Tuning a nanobody against a Marinobacter antitoxin domain

The target is a Marinobacter protein annotated as containing an antitoxin Xre/MbcA/ParS-like toxin-binding domain, and the sequence used here may be just one domain of it. The site is a mostly helical surface, where aliphatic and aromatic side chains lie among a few polar and charged ones. The binder is a 120-residue nanobody. All the structures and binding outcomes described here come from computation, not from experiment.

Target sequence: MTLAAATQNRTNDRTLLAKALFNAADAMGVAKADVSKIVGRDRTGITRDGIDPQSKSGELALMFVRVYRGLYALVGGDRDNMRHWLTTDNEYFGQAPLQTMKTCEGLVRVVMYLDAIRGKV

Starting nanobody: QVQLQESGGGLVQAGGSLRLSCAASGSISSFVALGWYRQAPGKQRELLASIILGRRINYADSVKDRFTISRDNAKNTVYLQINSLKPEDTAVYYCNSERVGPGGDVEDYWGQGTQVTVSS

Here is the predicted structure of the unmutated complex.
């Protein structure tokens, strides 16, 4: 594989992750400012450069997409149902899940919470 | 530790209605799943209705036009309205709830059940 081909493959991966991130955010009704806070990158930089899946921001973006997939599995593709759960105070987290997701530890806790209840529906 | 207590069962004529209640000993607002099951003698326990993450409501096909699940978070109570009752609806009706416990495991709670008997 040439250097130019390897560079193009990384560019495609960055672009695909950025698209997946914004699609997940839109499907859940999560504002772009909140997405930026959760993944630690500003929207303009993500749009221009994508997100390297092997970076720390890429790991956070992949976990954000896992939240979306977990919610989709539990309540379906209904944007209002997903948004409602994310923005409603939850005693397990001591606050809304969306606020909890704004730290790395909190995002992991929300992913694990949704994974734990998978299979009951 | 959460306790569930069903009420509202009894003897009713075919075509009648009952409202079953399930009182919880603690808050139900953050439960991940709330549901109603029934079990007739000699049959498997059957899921009738559920509320998932407080928003997604599912019904078994056999009851979806006659039964309605709801809840009142202020009263920590889940309801099942059961209409147009038939003799085949005769069963013990159970309330079930699930939450993620402090250790991260799913905790599963059941009531003791309330008998519904439908006479023809």
């Amino acid at each position: 594989m040439t250097l130019a081909a390897a560079t193009q493959n990384r560019t495609n991966d960055r672009t695909l992750l950025a698209k997946a991130l914004f699609n997940a955010a839109d499907a859940m009704g999560v504002a772009k400012a909140d997405v930026s806070k959760i993944v630690g990158r500003d929207r303009t930089g993500i749009t221009r450069d994508g997100i390297d899946p092997q970076s720390k921001s890429g790991e956070l973006a992949l976990m954000f997409v896992r939240v979306y997939r977990g919610l989709y599995a539990l309540v379906g593709g209904d944007r209002d149902n997903m948004r409602h759960w994310l923005t409603t105070d939850n005693e397990y987290f001591g606050q809304a899940p969306l606020q909890t997701m704004k730290t790395c530890e909190g995002l992991v806790r929300v992913v694990m919470y949704l994974d734990a209840i998978r299979g009951k529906v | 530790q959460v306790q569930l207590q069903e009420s509202g069962g009894g003897l009713v004529q075919a075509g009648g209605s009952l409202r079953l209640s399930c009182a919880a000993s603690g808050s139900i607002s953050s439960f991940v799943a709330l549901g109603w099951y029934r079990q007739a003698p000699g049959k498997q326990r059957e899921l009738l209705a559920s509320i998932i993450l407080g928003r997604r409501i599912n019904y078994a096909d056999s009851v979806k036009d006659r039964f309605t699940i709801s809840r009142d978070n202020a009263k920590n109570t889940v309801y099942l309205q059961i209409n147009s009752l038939k003799p085949e609806d005769t069963a013990v009706y159970y309330c079930n709830s699930e939450r993620v416990g402090p250790g991260g495991d799913v905790e599963d709670y059941w009531g003791q059940g309330t008998q519904v008997t439908v006479s023809s």

Residues are numbered sequentially along each chain, without an antibody numbering scheme. In the starting model, the nanobody's CDR1 meets the target's Asn90, Glu91, Tyr113 and Ile117. CDR2 covers the target's Leu74, Val75, Asn81, His84, Trp85 and Val121, while CDR3 reaches its Tyr92, Tyr113, Ala116, Ile117 and Lys120. Each trial mutates the running best and is compared with it.

1. D105L, in CDR3, is computed to be favorable. Neither the old aspartate nor the new leucine keeps up a contact with the target, so the contacts do not explain the gain. Removing a negative charge may alter how the loop sits, but that is conjecture. The mutation is carried forward.

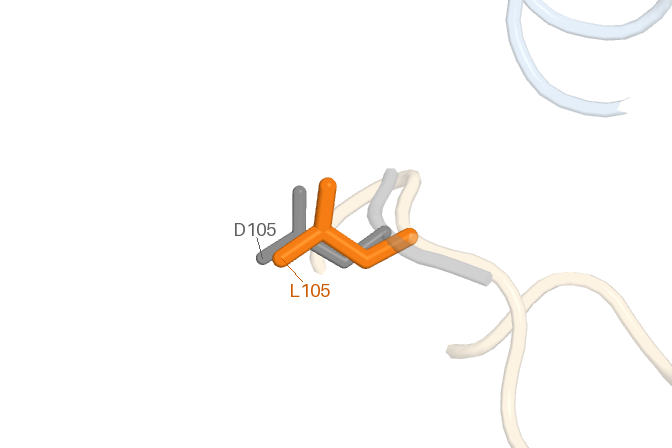
D105L in close-up, with the old side chain in gray and the new one in orange; target residues are blue in these views, but none is near enough to appear here. These views use one predicted model apiece and draw its polar contacts as dashes; the text follows the consensus of the predictions, so the two can differ.

2. With V32A + V106A, the modelled interaction gets stronger. In CDR1, Val32 lay against the target's Tyr113 and Ile117, and alanine keeps only Ile117. In CDR3, position 106 gives up the target's Lys120 and just grazes Ala116. The binder's Val100 now reaches Ala116, while its Ser30 loses the target's Asn90 and its Arg56 loses a hydrogen bond to the target's Leu74 backbone. Smaller side chains may let the loops settle more comfortably, though neither mutation can be credited alone. Both join the running best.

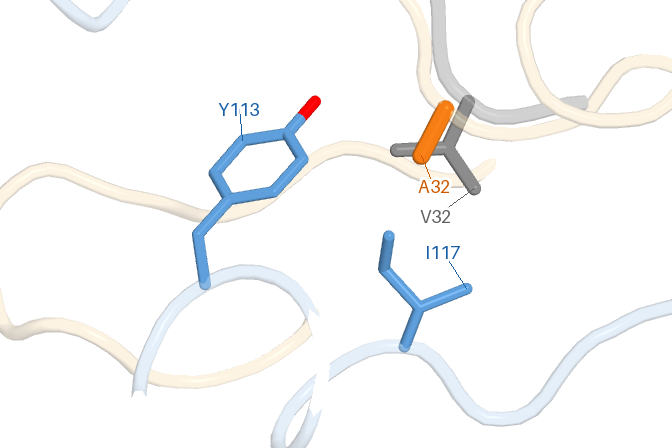
V32A beside the target's Tyr113 and Ile117.

3. L34W + I52Y comes out far behind in the prediction. The binder's position 34, in CDR1, has no lasting target contact as leucine or tryptophan. In CDR2, Tyr52 meets the target's Leu74 just as Ile52 did. The added bulk finds no new partner and might strain the nanobody's own loops, but the contacts do not reveal the cause. Both mutations are dropped.

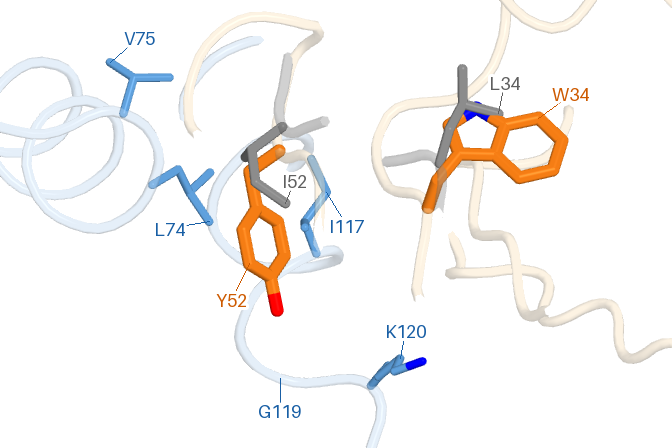
I52Y and L34W, with the target's Leu74, Val75, Ile117, Gly119 and Lys120.

4. A33V + E98P brings a large predicted loss. In CDR1, position 33 moves from the target's Lys120 to Val121, and in CDR3, position 98 moves from Ile117 to Lys120. The binder's Ser30, Ala32 and Arg56 recover the contacts they lost in trial 2, while Val100 lets go of the target's Ala116. Proline restricts the backbone and removes an amide hydrogen, which could distort the base of CDR3, although the valine may share the blame. The running best stays as it is.

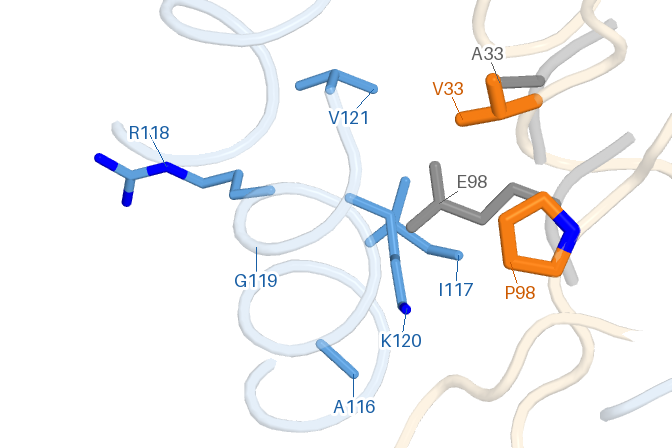
E98P and A33V alongside the target's stretch from Ala116 to Val121.

5. S30T leaves the prediction essentially unchanged. Serine and threonine at this CDR1 position both rest against the target's Glu91, and the binder's Arg56 regains its hydrogen bond to the target's Leu74 backbone. The site seems to accept either small hydroxyl side chain, with no clear benefit from the extra methyl group. Ser30 stays.

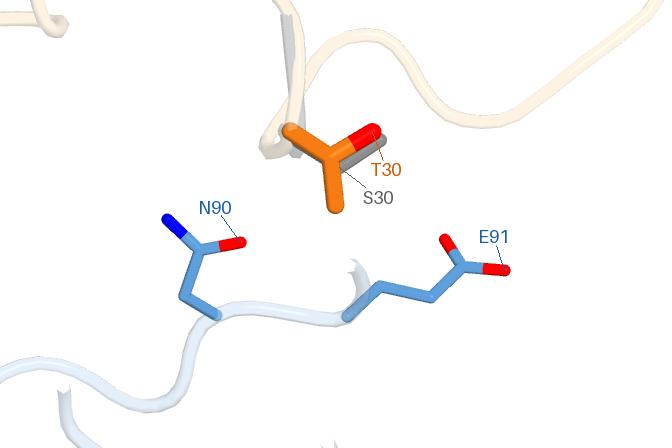
S30T near the target's Asn90 and Glu91.

6. The calculation strongly disfavors A32W + L53V. In the running best, Ala32 touches the target's Ile117, and Leu53 of CDR2 nestles against the target's Leu74, Val75 and Trp85. The variant cannot be placed reliably on the target, so its new contacts are unknown. Tryptophan may be too large for the first spot and valine too short for the second, but this pair cannot separate the two effects. Neither is kept.

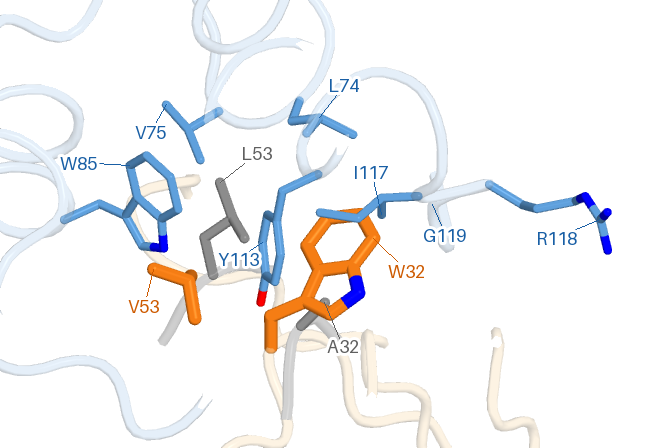
L53V and A32W laid onto the earlier design's pose, with target residues including Leu74, Val75, Trp85, Tyr113 and Ile117.

7. N58Y + G104I is computed to be highly unfavorable. Asn58, in CDR2, has no persistent target contact, and Gly104, in CDR3, only brushes the target's Tyr92 and Ala116. The model finds no dependable binding arrangement for the variant. Glycine permits backbone turns that a branched isoleucine resists, so a change in CDR3 shape is plausible, though the tyrosine cannot be ruled out. The pair is discarded.

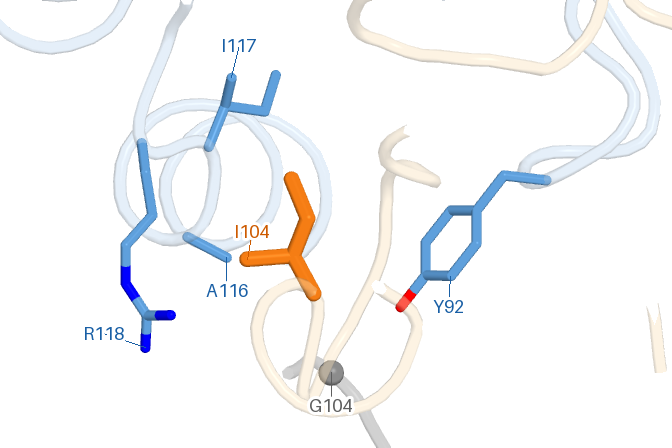
G104I laid onto the earlier design's pose, near the target's Tyr92, Ala116, Ile117 and Arg118.

8. R56L weakens the modelled interaction. Leucine touches the target's Val75 just as arginine did, and the binder's Val100 loses the target's Ala116. A greasier side chain beside a valine sounds attractive, but arginine's long stem already supplies that contact. Its polar tip, which hydrogen-bonds to the target's Leu74 backbone in some models, may suit this part of CDR2 better. Arg56 is retained.

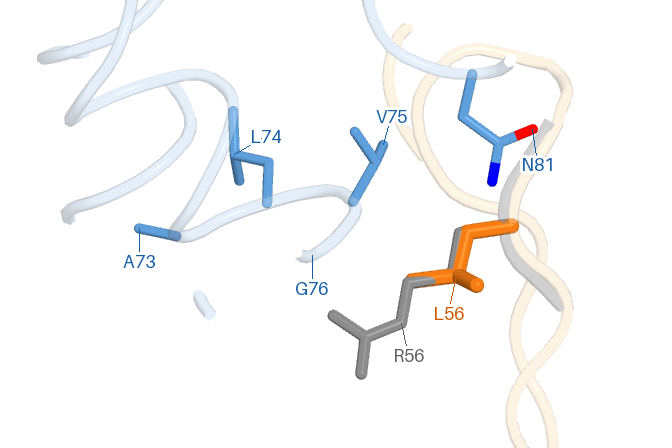
R56L with the target's Ala73, Leu74, Val75, Gly76 and Asn81.

9. For S50A + L53Y, the predicted loss is large. Both positions are in CDR2, where Ser50 makes no regular target contact and Leu53 fits against the target's Leu74, Val75 and Trp85. The variant's position on the target is too uncertain to read contacts from. Tyrosine would bring a broad ring and a hydroxyl into a nonpolar patch, which could be costly, although losing the serine might also affect the loop. The running best is unchanged.

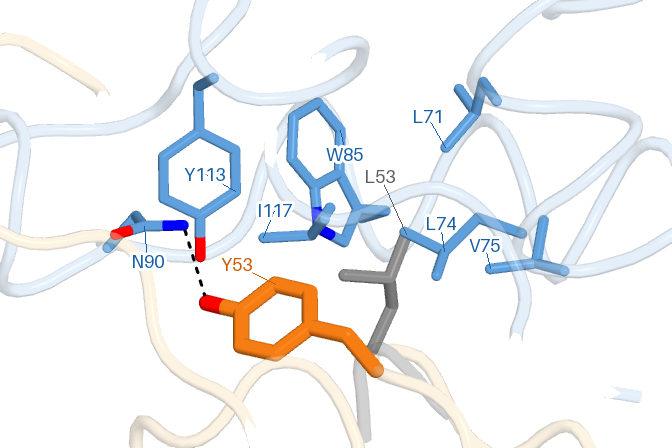
L53Y among target residues including Leu71, Leu74, Val75, Trp85 and Tyr113.

10. R55E + E98S comes out ahead in the prediction. In CDR2, Arg55 hydrogen-bonded to the target's Asn81 and leaned on Asn81 and His84. Glutamate still touches both, adds Val75 and Trp85, and hydrogen-bonds instead to His84 and the Trp85 backbone. In CDR3, position 98 leaves the target's Ile117 and only skims Lys120, while the binder's Ala32 regains the target's Tyr113. A carboxylate accepting hydrogen bonds from a histidine and a backbone amide is an appealing explanation, but the serine's share is unknown. Both mutations are carried forward.

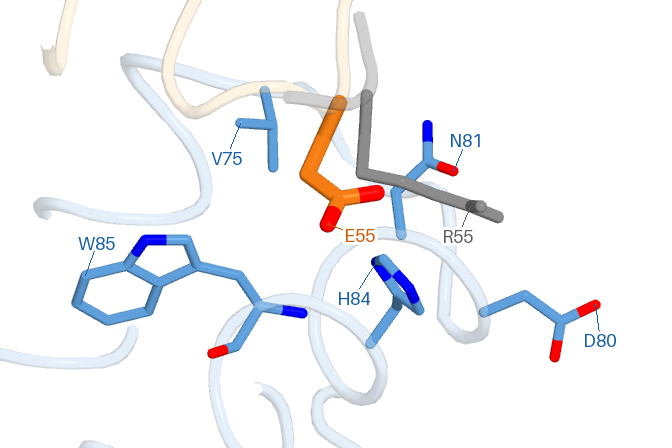
R55E with the target's Val75, Asp80, Asn81, His84 and Trp85.

11. A32R + G101A is heavily disfavored by the calculation. Before the change, the binder's Ala32 sits against the target's Tyr113 and Ile117, and Gly101 in CDR3 lightly touches the target's Tyr92. Afterward, no trustworthy complex emerges. As with tryptophan in trial 6, a large residue at 32 may crowd a hydrophobic spot, this time with a charge as well. Replacing the glycine could also stiffen CDR3. Neither mutation is adopted.

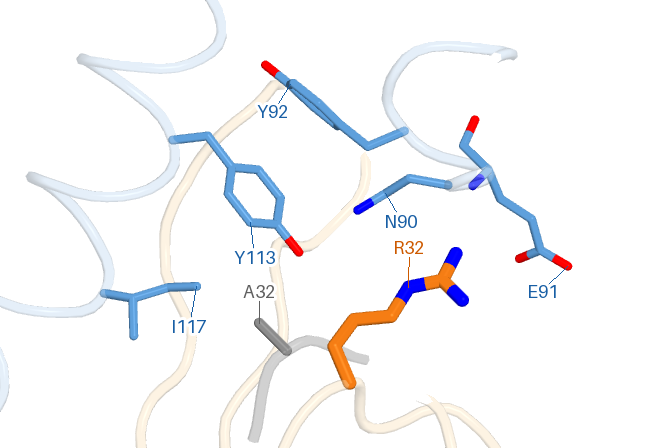
A32R near the target's Asn90, Glu91, Tyr92, Tyr113 and Ile117.

12. With V100I + G104D, both in CDR3, the modelled interaction gets much weaker. Ile100 keeps valine's contacts with the target's Tyr92, Tyr113 and Ile117 and adds Ala116. Asp104 forms a hydrogen bond to Tyr92, which glycine only brushed. In CDR1, Ser27 gains a hydrogen bond to the target's Glu91, while Ala32 loses Tyr113. These mostly inviting changes do not account for the result, and a cost in loop shape is only a guess. Val100 and Gly104 remain.

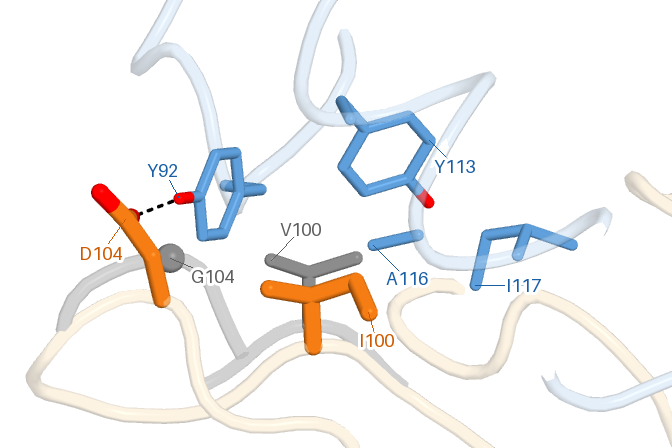
V100I and G104D with the target's Tyr92, Tyr113, Ala116 and Ile117.

13. L53V on its own produces a large predicted loss. Leucine lay against the target's Leu74, Val75 and Trp85, and with valine the model can no longer settle on how the nanobody binds. Valine is also hydrophobic, but it is shorter and branches next to the backbone, so reach and shape appear to matter here. This mutation could have been enough to sink trial 6, which leaves the effect of A32W unresolved. Leu53 stays.

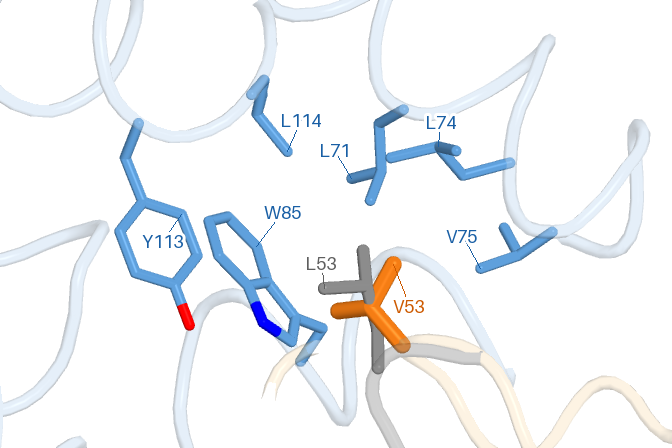
L53V with the target's Leu71, Leu74, Val75, Trp85, Tyr113 and Leu114.

14. R56F + G104H falls well behind in the prediction. Phe56 keeps the target's Val75 and adds Asn81, but its CDR2 neighbors give ground: Leu53 loses Val75, and Glu55 loses both Val75 and Asn81. In CDR3, His104 meets the target's Arg109 and Met112, where glycine had been near Tyr92 and Ala116. The phenyl ring may be displacing better-suited neighbors, and the histidine may redirect its loop. Both are set aside.

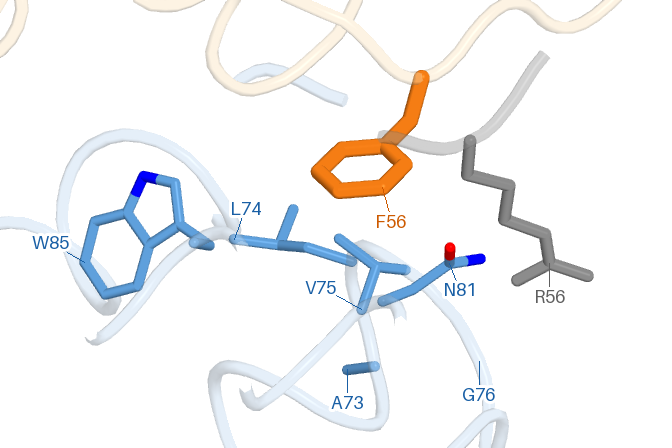
R56F beside the target's Ala73, Leu74, Val75, Gly76, Asn81 and Trp85.

15. L53F + G104R is computed to be very unfavorable. Phe53 keeps the target's Leu74, Val75 and Trp85 and extends to Leu71, Tyr113, Leu114 and Ile117. However, the binder's Glu55 loses its contact and backbone hydrogen bond with the target's Trp85, and its Ala32 loses Tyr113. Arg104 replaces glycine's light touch on Tyr92 and Ala116 with a positive charge close to the target's Arg109. Repulsion there, crowding by the ring, or both could outweigh the wider hydrophobic contact. The pair is not kept.

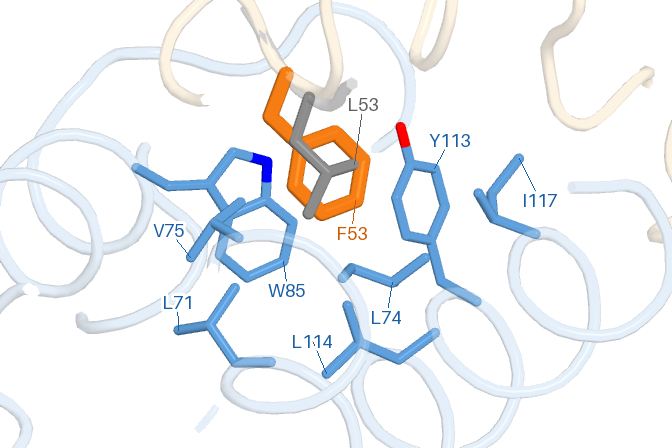
L53F among the target's Leu71, Leu74, Val75, Trp85, Tyr113, Leu114 and Ile117.

The best design overall is the one from trial 10, carrying V32A + R55E + E98S + D105L + V106A. It comes out far ahead of the starting nanobody in the prediction, and its interface is modelled with confidence.

Final nanobody: QVQLQESGGGLVQAGGSLRLSCAASGSISSFAALGWYRQAPGKQRELLASIILGERINYADSVKDRFTISRDNAKNTVYLQINSLKPEDTAVYYCNSSRVGPGGLAEDYWGQGTQVTVSS

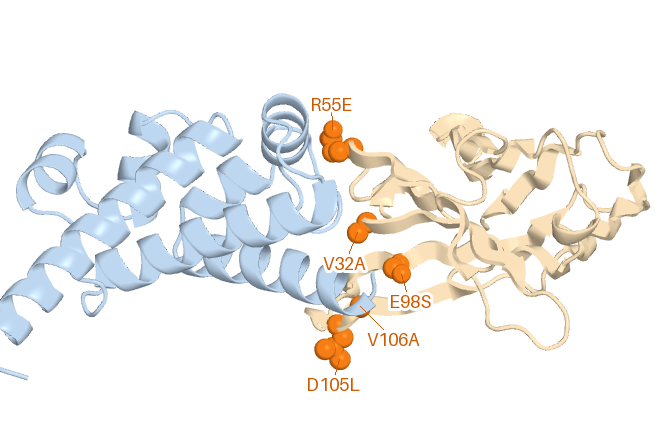
The whole final complex, with the target in pale blue, the binder in pale orange and the side chains that differ from the start as orange spheres.

Against this target, the predictions favor hydrophobic side chains of modest size, with polar partners around them. The clearest preference is for leucine at binder position 53, against the target's Leu74, Val75 and Trp85. Valine there is strongly disfavored, and neither aromatic replacement helps in the pairs tried. Nearby, Ile52 covers the target's Leu74 and Val121, Glu55 hydrogen-bonds to its His84 and Trp85 backbone, and arginine is preferred to leucine at 56, beside its Val75.

The target's Tyr113 and Ile117 are best served in these models by the binder's small Ala32 and by Val100, which also meets Tyr92. Serine or threonine at binder position 30 suits the target's Glu91. The target's Lys120 touches the binder's Ala106 and forms a salt bridge with Asp108, a position no trial varies. Leu105 is favored too, for reasons the contacts leave open.

The predictions argue against bulk or charge at binder position 32, proline at 98 and replacing the CDR3 glycines, especially Gly104, although all of these warnings rest on paired mutations. Extra contacts alone are a poor guide here, since several variants that add them are predicted to bind much more weakly.